# Nanobody substitutions at a site on a DUF2288 protein

A tryptophan on a strand, just past a proline in a loop, marked this site on a DUF2288 domain-containing protein from Gammaproteobacteria. The structures and outcomes described here were computed rather than measured, so they are plausible but unconfirmed predictions.

Target sequence: MNDTAAELRARLNAETGPISWPELERHFARGVVVHVAPELDLVEVAARMVEDDRDSISAWMDAGQLGPATDAQARDWQTRRPDFWAVVAAPWVVIQEKSAG

Starting nanobody: QVQLVESGGALVQPGGSLRLSCAASGFTFSSYAMMWYRQAPGKEREWVAAISNSGFLTTYEDSVKGRFTISRDDARNTVYLQMNSLKPEDTAVYYCAADLVRGGTLRAADYDIDHWGQGTQVTVSS

Computed backbone of the complex, before any changes:
Amino acid sequence: MNDTAAELRARLNAETGPISWPELERHFARGVVVHVAPELDLVEVAARMVEDDRDSISAWMDAGQLGPATDAQARDWQTRRPDFWAVVAAPWVVIQEKSAG
Amino acid sequence: QVQLVESGGALVQPGGSLRLSCAASGFTFSSYAMMWYRQAPGKEREWVAAISNSGFLTTYEDSVKGRFTISRDDARNTVYLQMNSLKPEDTAVYYCAADLVRGGTLRAADYDIDHWGQGTQVTVSS
Repeated sequence: MNDTAAELRARLNAETGPISWPELERHFARGVVVHVAPELDLVEVAARMVEDDRDSISAWMDAGQLGPATDAQARDWQTRRPDFWAVVAAPWVVIQEKSAG
Repeated sequence: QVQLVESGGALVQPGGSLRLSCAASGFTFSSYAMMWYRQAPGKEREWVAAISNSGFLTTYEDSVKGRFTISRDDARNTVYLQMNSLKPEDTAVYYCAADLVRGGTLRAADYDIDHWGQGTQVTVSS
């Protein structure tokens, strides 16, 4: 079922929620975790992934703002245990570390 | 009618190479992430590799990193798995899988694969 652009963003926003590292780790082990830099809007990134907006995705990846979670990041997260916002653009689990305040 | 048809499975010697293909039909291929899974005898089906609908994101299970490469050709509605440096533990039935890139939930049953192929046998033995 296809959504309008606004409907997609509303649904993704409503489905965005917190995730802890222990729960995230199982998705990382399956290779589906994608990390989003703090300056980007998590829901907009997920929407553009669903929309196959190749120009936006490529630009963000080239800038280092979007990419697969790395082993180094996972080790850091295992140690620091940060909180994340997460939204699903299936099969991808798209995450952004919560700001401390 | 959705179909995923794998081909290219064979008997190869350790250290050899194979290229698996998965031809897709019955859906808008460019809207789907594509994946390879495998199931060795007596084991559960496990994820091997995935490629995003855009093709820019590829991910691999640790034991195949550096040896396997997933790719897609949207003009031919086909996903590939290039397997190099094959080992006996790579012996399995390999399955192509497709999942529509859409919003979803993080619930415990979070891996609803939309479509599966029927599998192709890869055997690595001398």

The nanobody's CDR2 loop lay against target Trp92 and reached the helix carrying target Arg54 and Ser58. CDR1 touched target Pro91, while CDR3 ran along target Val88 to Ala90. Each mutant was made from and compared with the reference, meaning the best design up to that point, initially the starting nanobody. Residues belong to the nanobody unless marked as the target's.

## p.Phe56Tyr

In CDR2, Phe56 rested against target Arg54 and Ser58. Replacing it with tyrosine left predicted binding essentially unchanged, and the reference stayed. Tyr56 touched target Ser58 but no longer the arginine. The added hydroxyl apparently offered no net benefit against this helix.

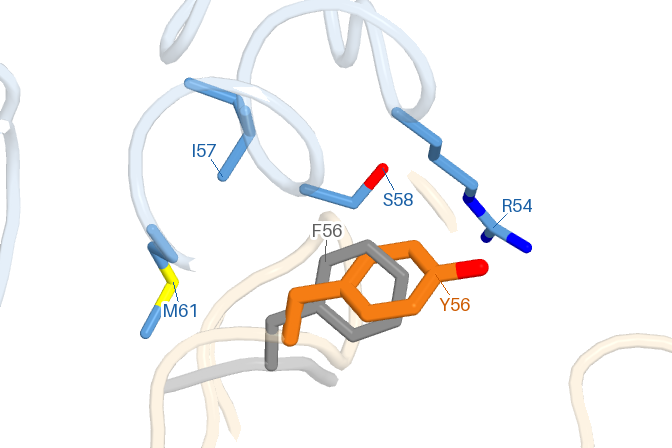
The p.Phe56Tyr substitution, with the old side chain in gray, the new one in orange and target Arg54, Ile57, Ser58 and Met61 in blue. These views use one predicted model apiece and draw its polar contacts as dashes; the description keeps to bonds found in a majority of the models.

## p.Asn53Arg and p.Tyr111Asp

Arginine replaced Asn53 of CDR2, which hydrogen-bonded to the backbone of target Met49, and aspartate replaced Tyr111 of CDR3, which grazed target Arg26. Computed binding went down. The mutant could not be placed reliably on the target, so its contacts were unknown, and this pair alone could not show which substitution was responsible.

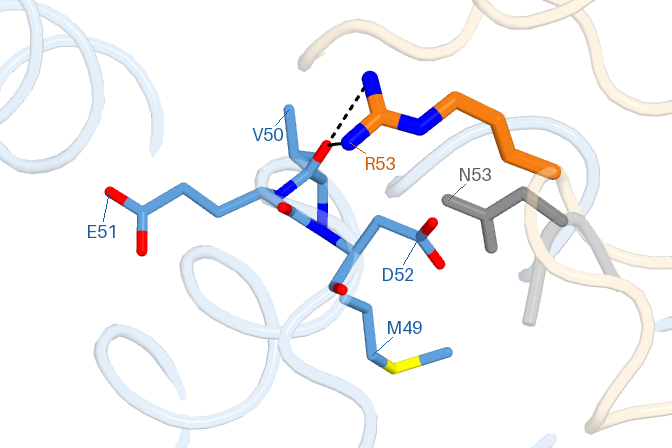
The p.Asn53Arg substitution beside target Met49, Val50, Glu51 and Asp52.

## p.Val101Trp and p.Tyr111Gln

Within CDR3, Val101 sat against target Val50 and Ala89 and became tryptophan, while Tyr111, just reaching target Arg26, became glutamine. Predicted binding was reduced, and no dependable bound arrangement emerged. Tryptophan may have been too bulky for the space valine filled, although losing the ring at position 111 could also have mattered.

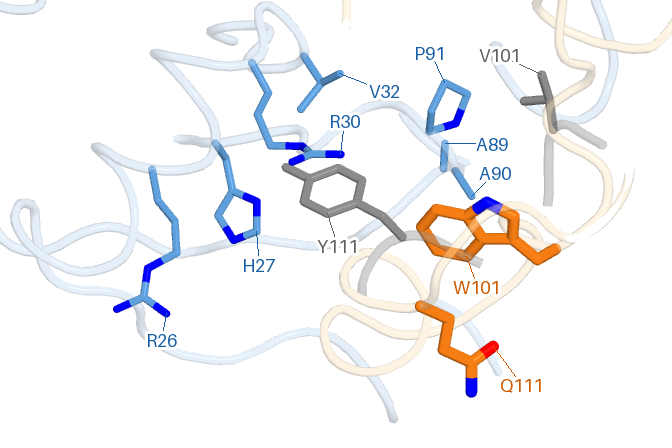
The p.Val101Trp and p.Tyr111Gln mutant laid onto the reference pose, with target residues including Arg26, Ala89 and Pro91.

## p.Arg102Tyr and p.Asp110Lys

This mutant put tyrosine in place of Arg102, whose backbone hydrogen-bonded to that of target Ala90, and lysine in place of Asp110, which leaned on target His27. The CDR3 pair lowered computed binding and left the nanobody's position uncertain. A positive lysine might have been repelled by target Arg26 and Arg30, but its effect could not be separated from the tyrosine's.

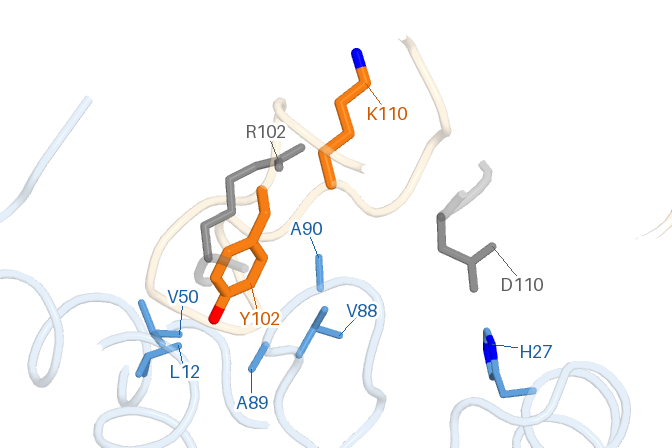
The p.Arg102Tyr and p.Asp110Lys mutant laid onto the reference pose, with target residues including His27, Val50 and Ala90.

## p.Asn53Arg

Here arginine was introduced on its own at Asn53, the hydrogen-bond partner of the target Met49 backbone. Predicted binding was reduced, with no trustworthy placement on the target. This substitution was therefore harmful even without p.Tyr111Asp. A short amide probably suited the close approach to the target backbone better than a long, charged side chain.

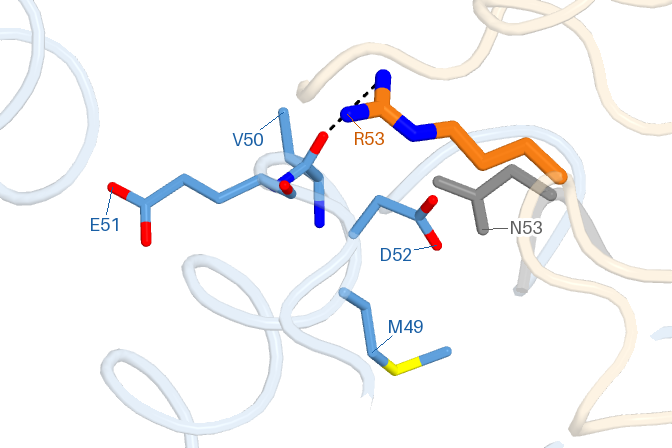
The single p.Asn53Arg substitution near target Met49, Val50, Glu51 and Asp52.

## p.Phe56His

Histidine took the place of Phe56, the ring lying on target Arg54 and Ser58. Computed binding fell, and the complex was too uncertain for contacts to be assigned. Since tyrosine had been tolerated, the likely problem was that histidine's smaller, more polar ring offered the helix too little hydrophobic surface.

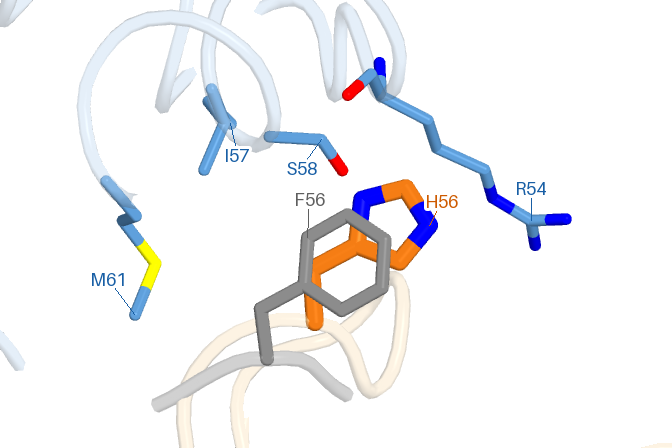
The p.Phe56His substitution with target Arg54, Ile57, Ser58 and Met61.

## p.Phe56Leu

The same Phe56, against target Arg54 and Ser58, was changed to leucine. Predicted binding was greatly improved, and this mutant became the reference. Leu56 kept both contacts and also reached target Ile57, while Val101 lost its contact with target Ala89. A branched, nonpolar side chain probably nestled into the helix surface better than the flat ring of phenylalanine, tyrosine or histidine.

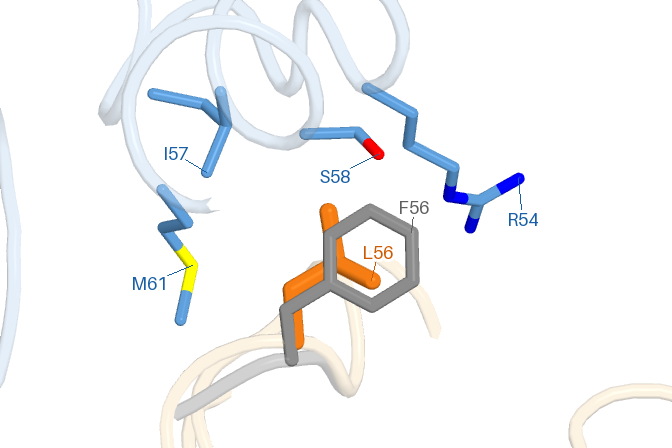
The p.Phe56Leu substitution with target Arg54, Ile57, Ser58 and Met61.

## p.Ile51Thr

With Leu56 in place, threonine replaced Ile51, a CDR2 residue that only brushed target Trp92. Computed binding went down. Thr51 made the same marginal contact, so the interface did not explain the result. Isoleucine at this position usually packs into the nanobody's own core, and a smaller, polar residue may have supported CDR2 less well.

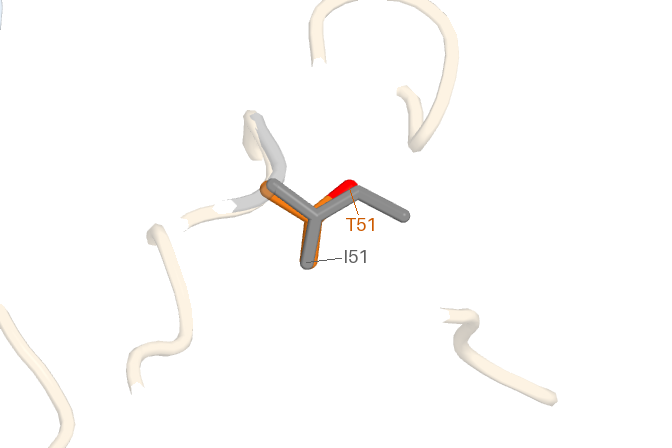
The p.Ile51Thr substitution, with no target residue close enough to be drawn.

## p.Ala109Arg

Ala109 of CDR3, in glancing contact with target His27 and Arg30, became arginine. The substitution reduced predicted binding. Arg109 found no stable partner on the target. Elsewhere, Val101 regained target Ala89, and Leu106 traded target Ala86 for target Val93. A long, positive side chain may have been unwelcome near target Arg30 and shifted the loop.

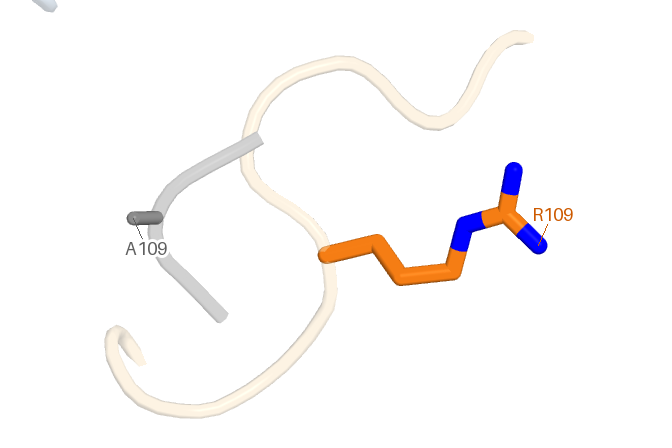
The p.Ala109Arg substitution, with the old binder laid onto the new pose and no target residue close enough to be drawn.

## p.Gly104Lys

Lysine replaced Gly104 of CDR3, which formed a backbone-to-backbone hydrogen bond with target Val88. Computed binding dropped. Lys104 kept that bond and packed against target Val88 and Ala90. Met35, Thr59 and Ala109 gained contacts with target Pro91, Trp92 and Val88 respectively, while Ala33 lost target Trp92. The added packing did not account for the decline; perhaps the loop needed a backbone shape that glycine adopts more easily.

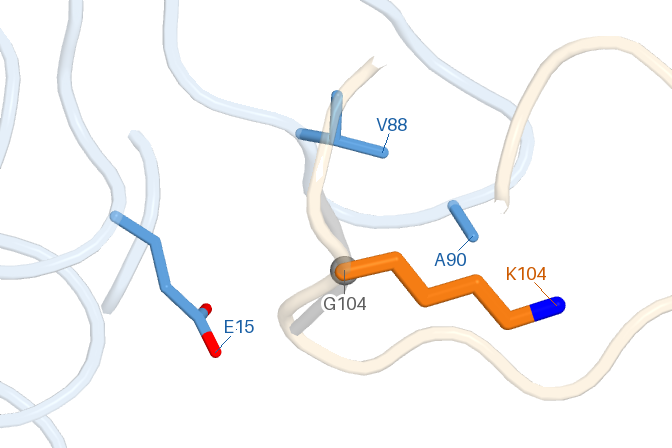
The p.Gly104Lys substitution beside target Glu15, Val88 and Ala90.

## p.Leu106Phe

Leu106 of CDR3 covered target Gly17, Ala86 and Val88 and was exchanged for phenylalanine. Predicted binding was reduced. The ring retained those neighbors and added target Pro18 and Ile19. Target Glu15 gained a hydrogen bond from the Gly104 backbone but lost its packing with Thr105. The larger side chain may have touched more surface at the cost of a poorer fit for the loop.

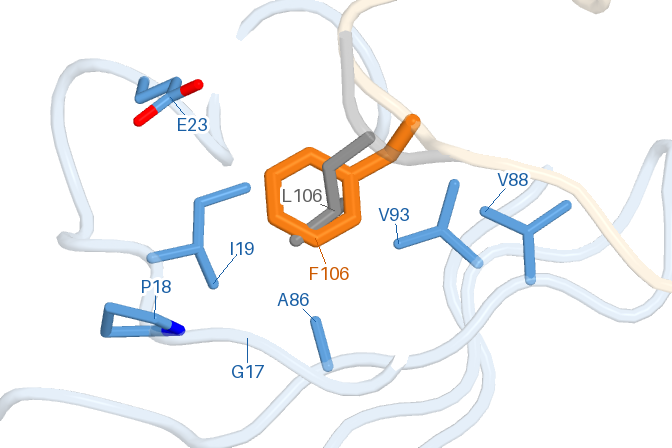
The p.Leu106Phe substitution among target residues including Gly17, Pro18, Ile19, Ala86 and Val88.

## p.Gly103Ala

Gly103 of CDR3, which lightly touched target Leu12, Val50 and Val88, became alanine. Computed binding went up, and Ala103 joined Leu56 in the reference. The alanine lay against target Arg11 and Leu12. Ser54 also gained a contact with target Arg54, while Ala33 lost target Trp92. The methyl group probably filled a small gap beside the target helix and may have steadied the loop.

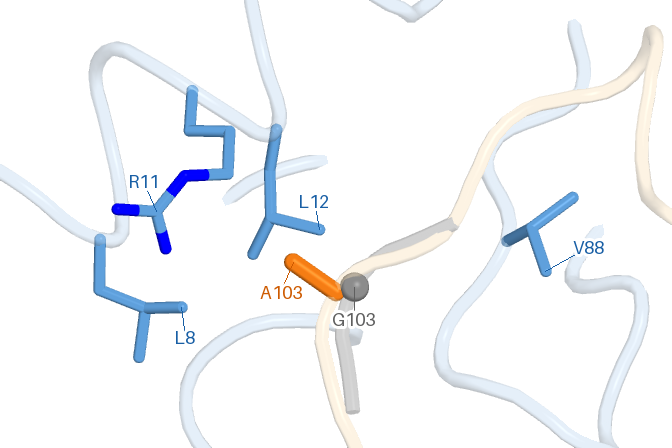
The p.Gly103Ala substitution with target Leu8, Arg11, Leu12 and Val88.

## p.Leu106Val

Valine replaced Leu106, which in this reference contacted target Ala86 and Val88. The result was reduced predicted binding. Val106 reached only target Ala86. Ser54 parted from target Arg54, and Ala33 recovered target Trp92. With both a larger and a smaller hydrophobic residue faring worse, leucine's length and shape appeared to suit this patch.

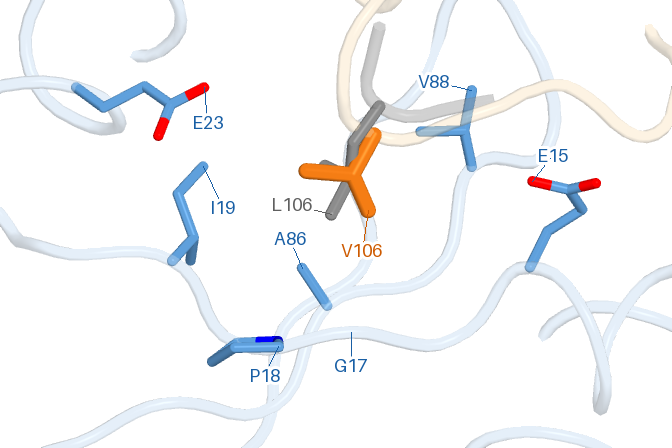
The p.Leu106Val substitution among target residues including Gly17, Ala86 and Val88.

## p.Thr58Ile and p.Asp99Ile

Isoleucine replaced both Thr58 of CDR2, which skimmed target Pro68, and Asp99 of CDR3, which rested on target Pro91. Predicted binding was improved, and both substitutions were carried into the reference. Each isoleucine kept its predecessor's contact, while Met35 gained packing on target Pro91 and Leu57 on target Trp92. Exchanging a charge for a hydrocarbon beside the nonpolar proline was a plausible cause, but neither substitution was tested alone.

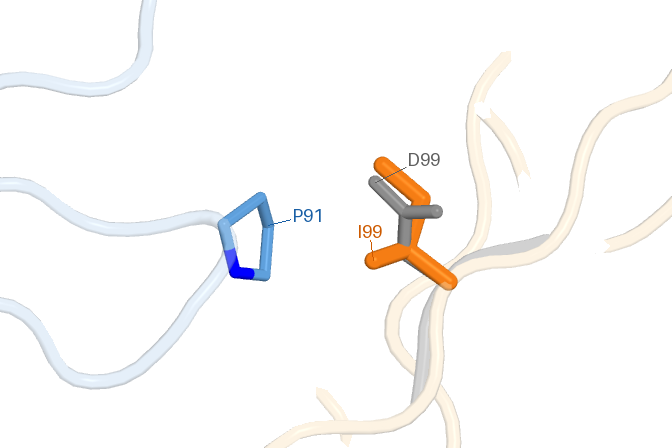
The p.Asp99Ile substitution beside target Pro91.

## p.Ala33Ser

In CDR1, Ala33 touched target Pro91 and was changed to serine. Computed binding held about level, so the reference kept alanine. Ser33 stayed on the proline and hydrogen-bonded to target Trp92, while Leu106 lost target Gly17. The new bond may only have repaid the cost of removing water from the hydroxyl.

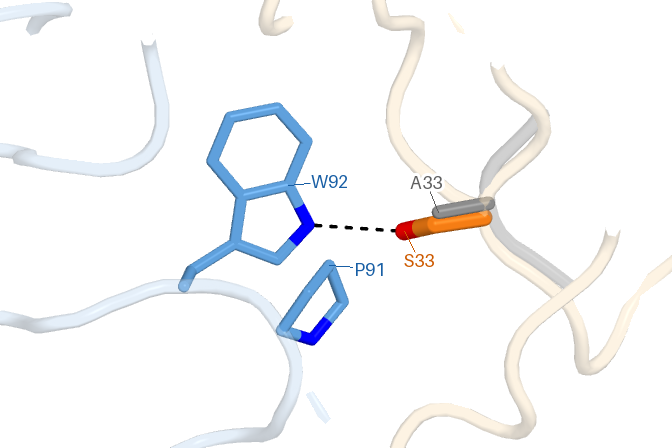
The p.Ala33Ser substitution with target Pro91 and Trp92.

## p.Arg102Val

Valine was substituted for Arg102, the CDR3 residue paired backbone to backbone with target Ala90. Predicted binding was practically unchanged, and the reference stood. Val102 preserved the hydrogen bond, suggesting that this position worked mainly through its main chain. Elsewhere, target Arg54 gained a hydrogen bond with the Ser54 backbone and lost its salt bridge with Asp74.

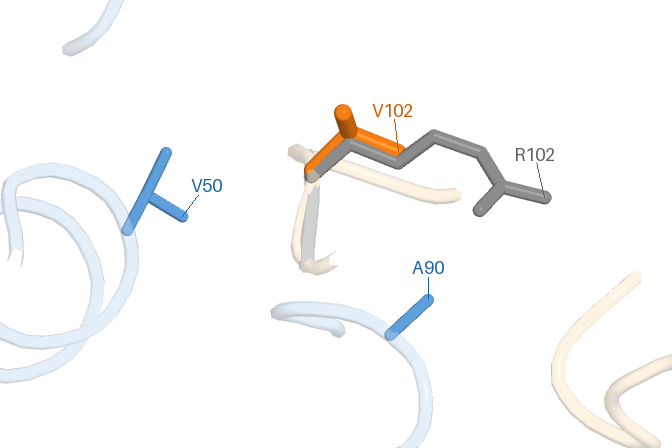
The p.Arg102Val substitution near target Val50 and Ala90.

## The design with p.Phe56Leu, p.Thr58Ile, p.Asp99Ile and p.Gly103Ala

The best design overall carried these four substitutions. Its predicted binding was greatly improved over the starting nanobody's, and its interface was modelled with confidence.

Final sequence: QVQLVESGGALVQPGGSLRLSCAASGFTFSSYAMMWYRQAPGKEREWVAAISNSGLLITYEDSVKGRFTISRDDARNTVYLQMNSLKPEDTAVYYCAAILVRAGTLRAADYDIDHWGQGTQVTVSS

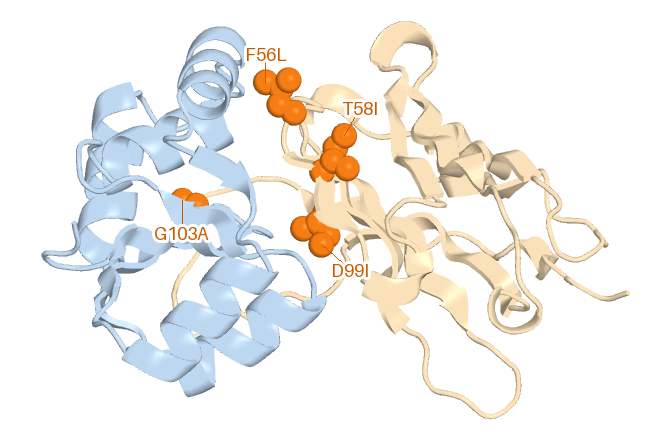
The whole final complex, with the target in pale blue, the nanobody in pale orange and the side chains that differ from the start as orange spheres.

## What the predictions favored against this target

The predictions favored closely fitted aliphatic side chains. The clearest case was leucine at position 56, against target Arg54, Ile57 and Ser58, followed by alanine at 103, against target Arg11 and Leu12. Leucine was preferred at 106, over target Gly17 and Ala86, and isoleucines at 58 and 99 were favored as a pair. In the final model, Ala33, Met35, Ile99 and Tyr111 surrounded target Pro91, Ser52 and Leu57 met target Trp92, and Val101 touched target Val50.

Among polar contacts, the predictions favored keeping asparagine at 53 for the target Met49 backbone, along with the main-chain bonds from positions 102 and 104 to target Ala90 and Val88. Position 102 accepted arginine or valine, whereas 104 did better as glycine than as lysine. Asp110 formed salt bridges with target Arg26 and Arg30, suggesting that an acid suited that position.

The substitutions to avoid were long, positive residues at 53, 104 and 109, threonine at 51, histidine at 56, and phenylalanine or valine at 106. Tryptophan at 101, tyrosine at 102, lysine at 110 and aspartate or glutamine at 111 appeared only in unfavorable pairs, so their individual effects remained unresolved. Extra contacts alone did not reliably raise computed binding; side chains seemed to need to match both the target surface and the loop that carried them.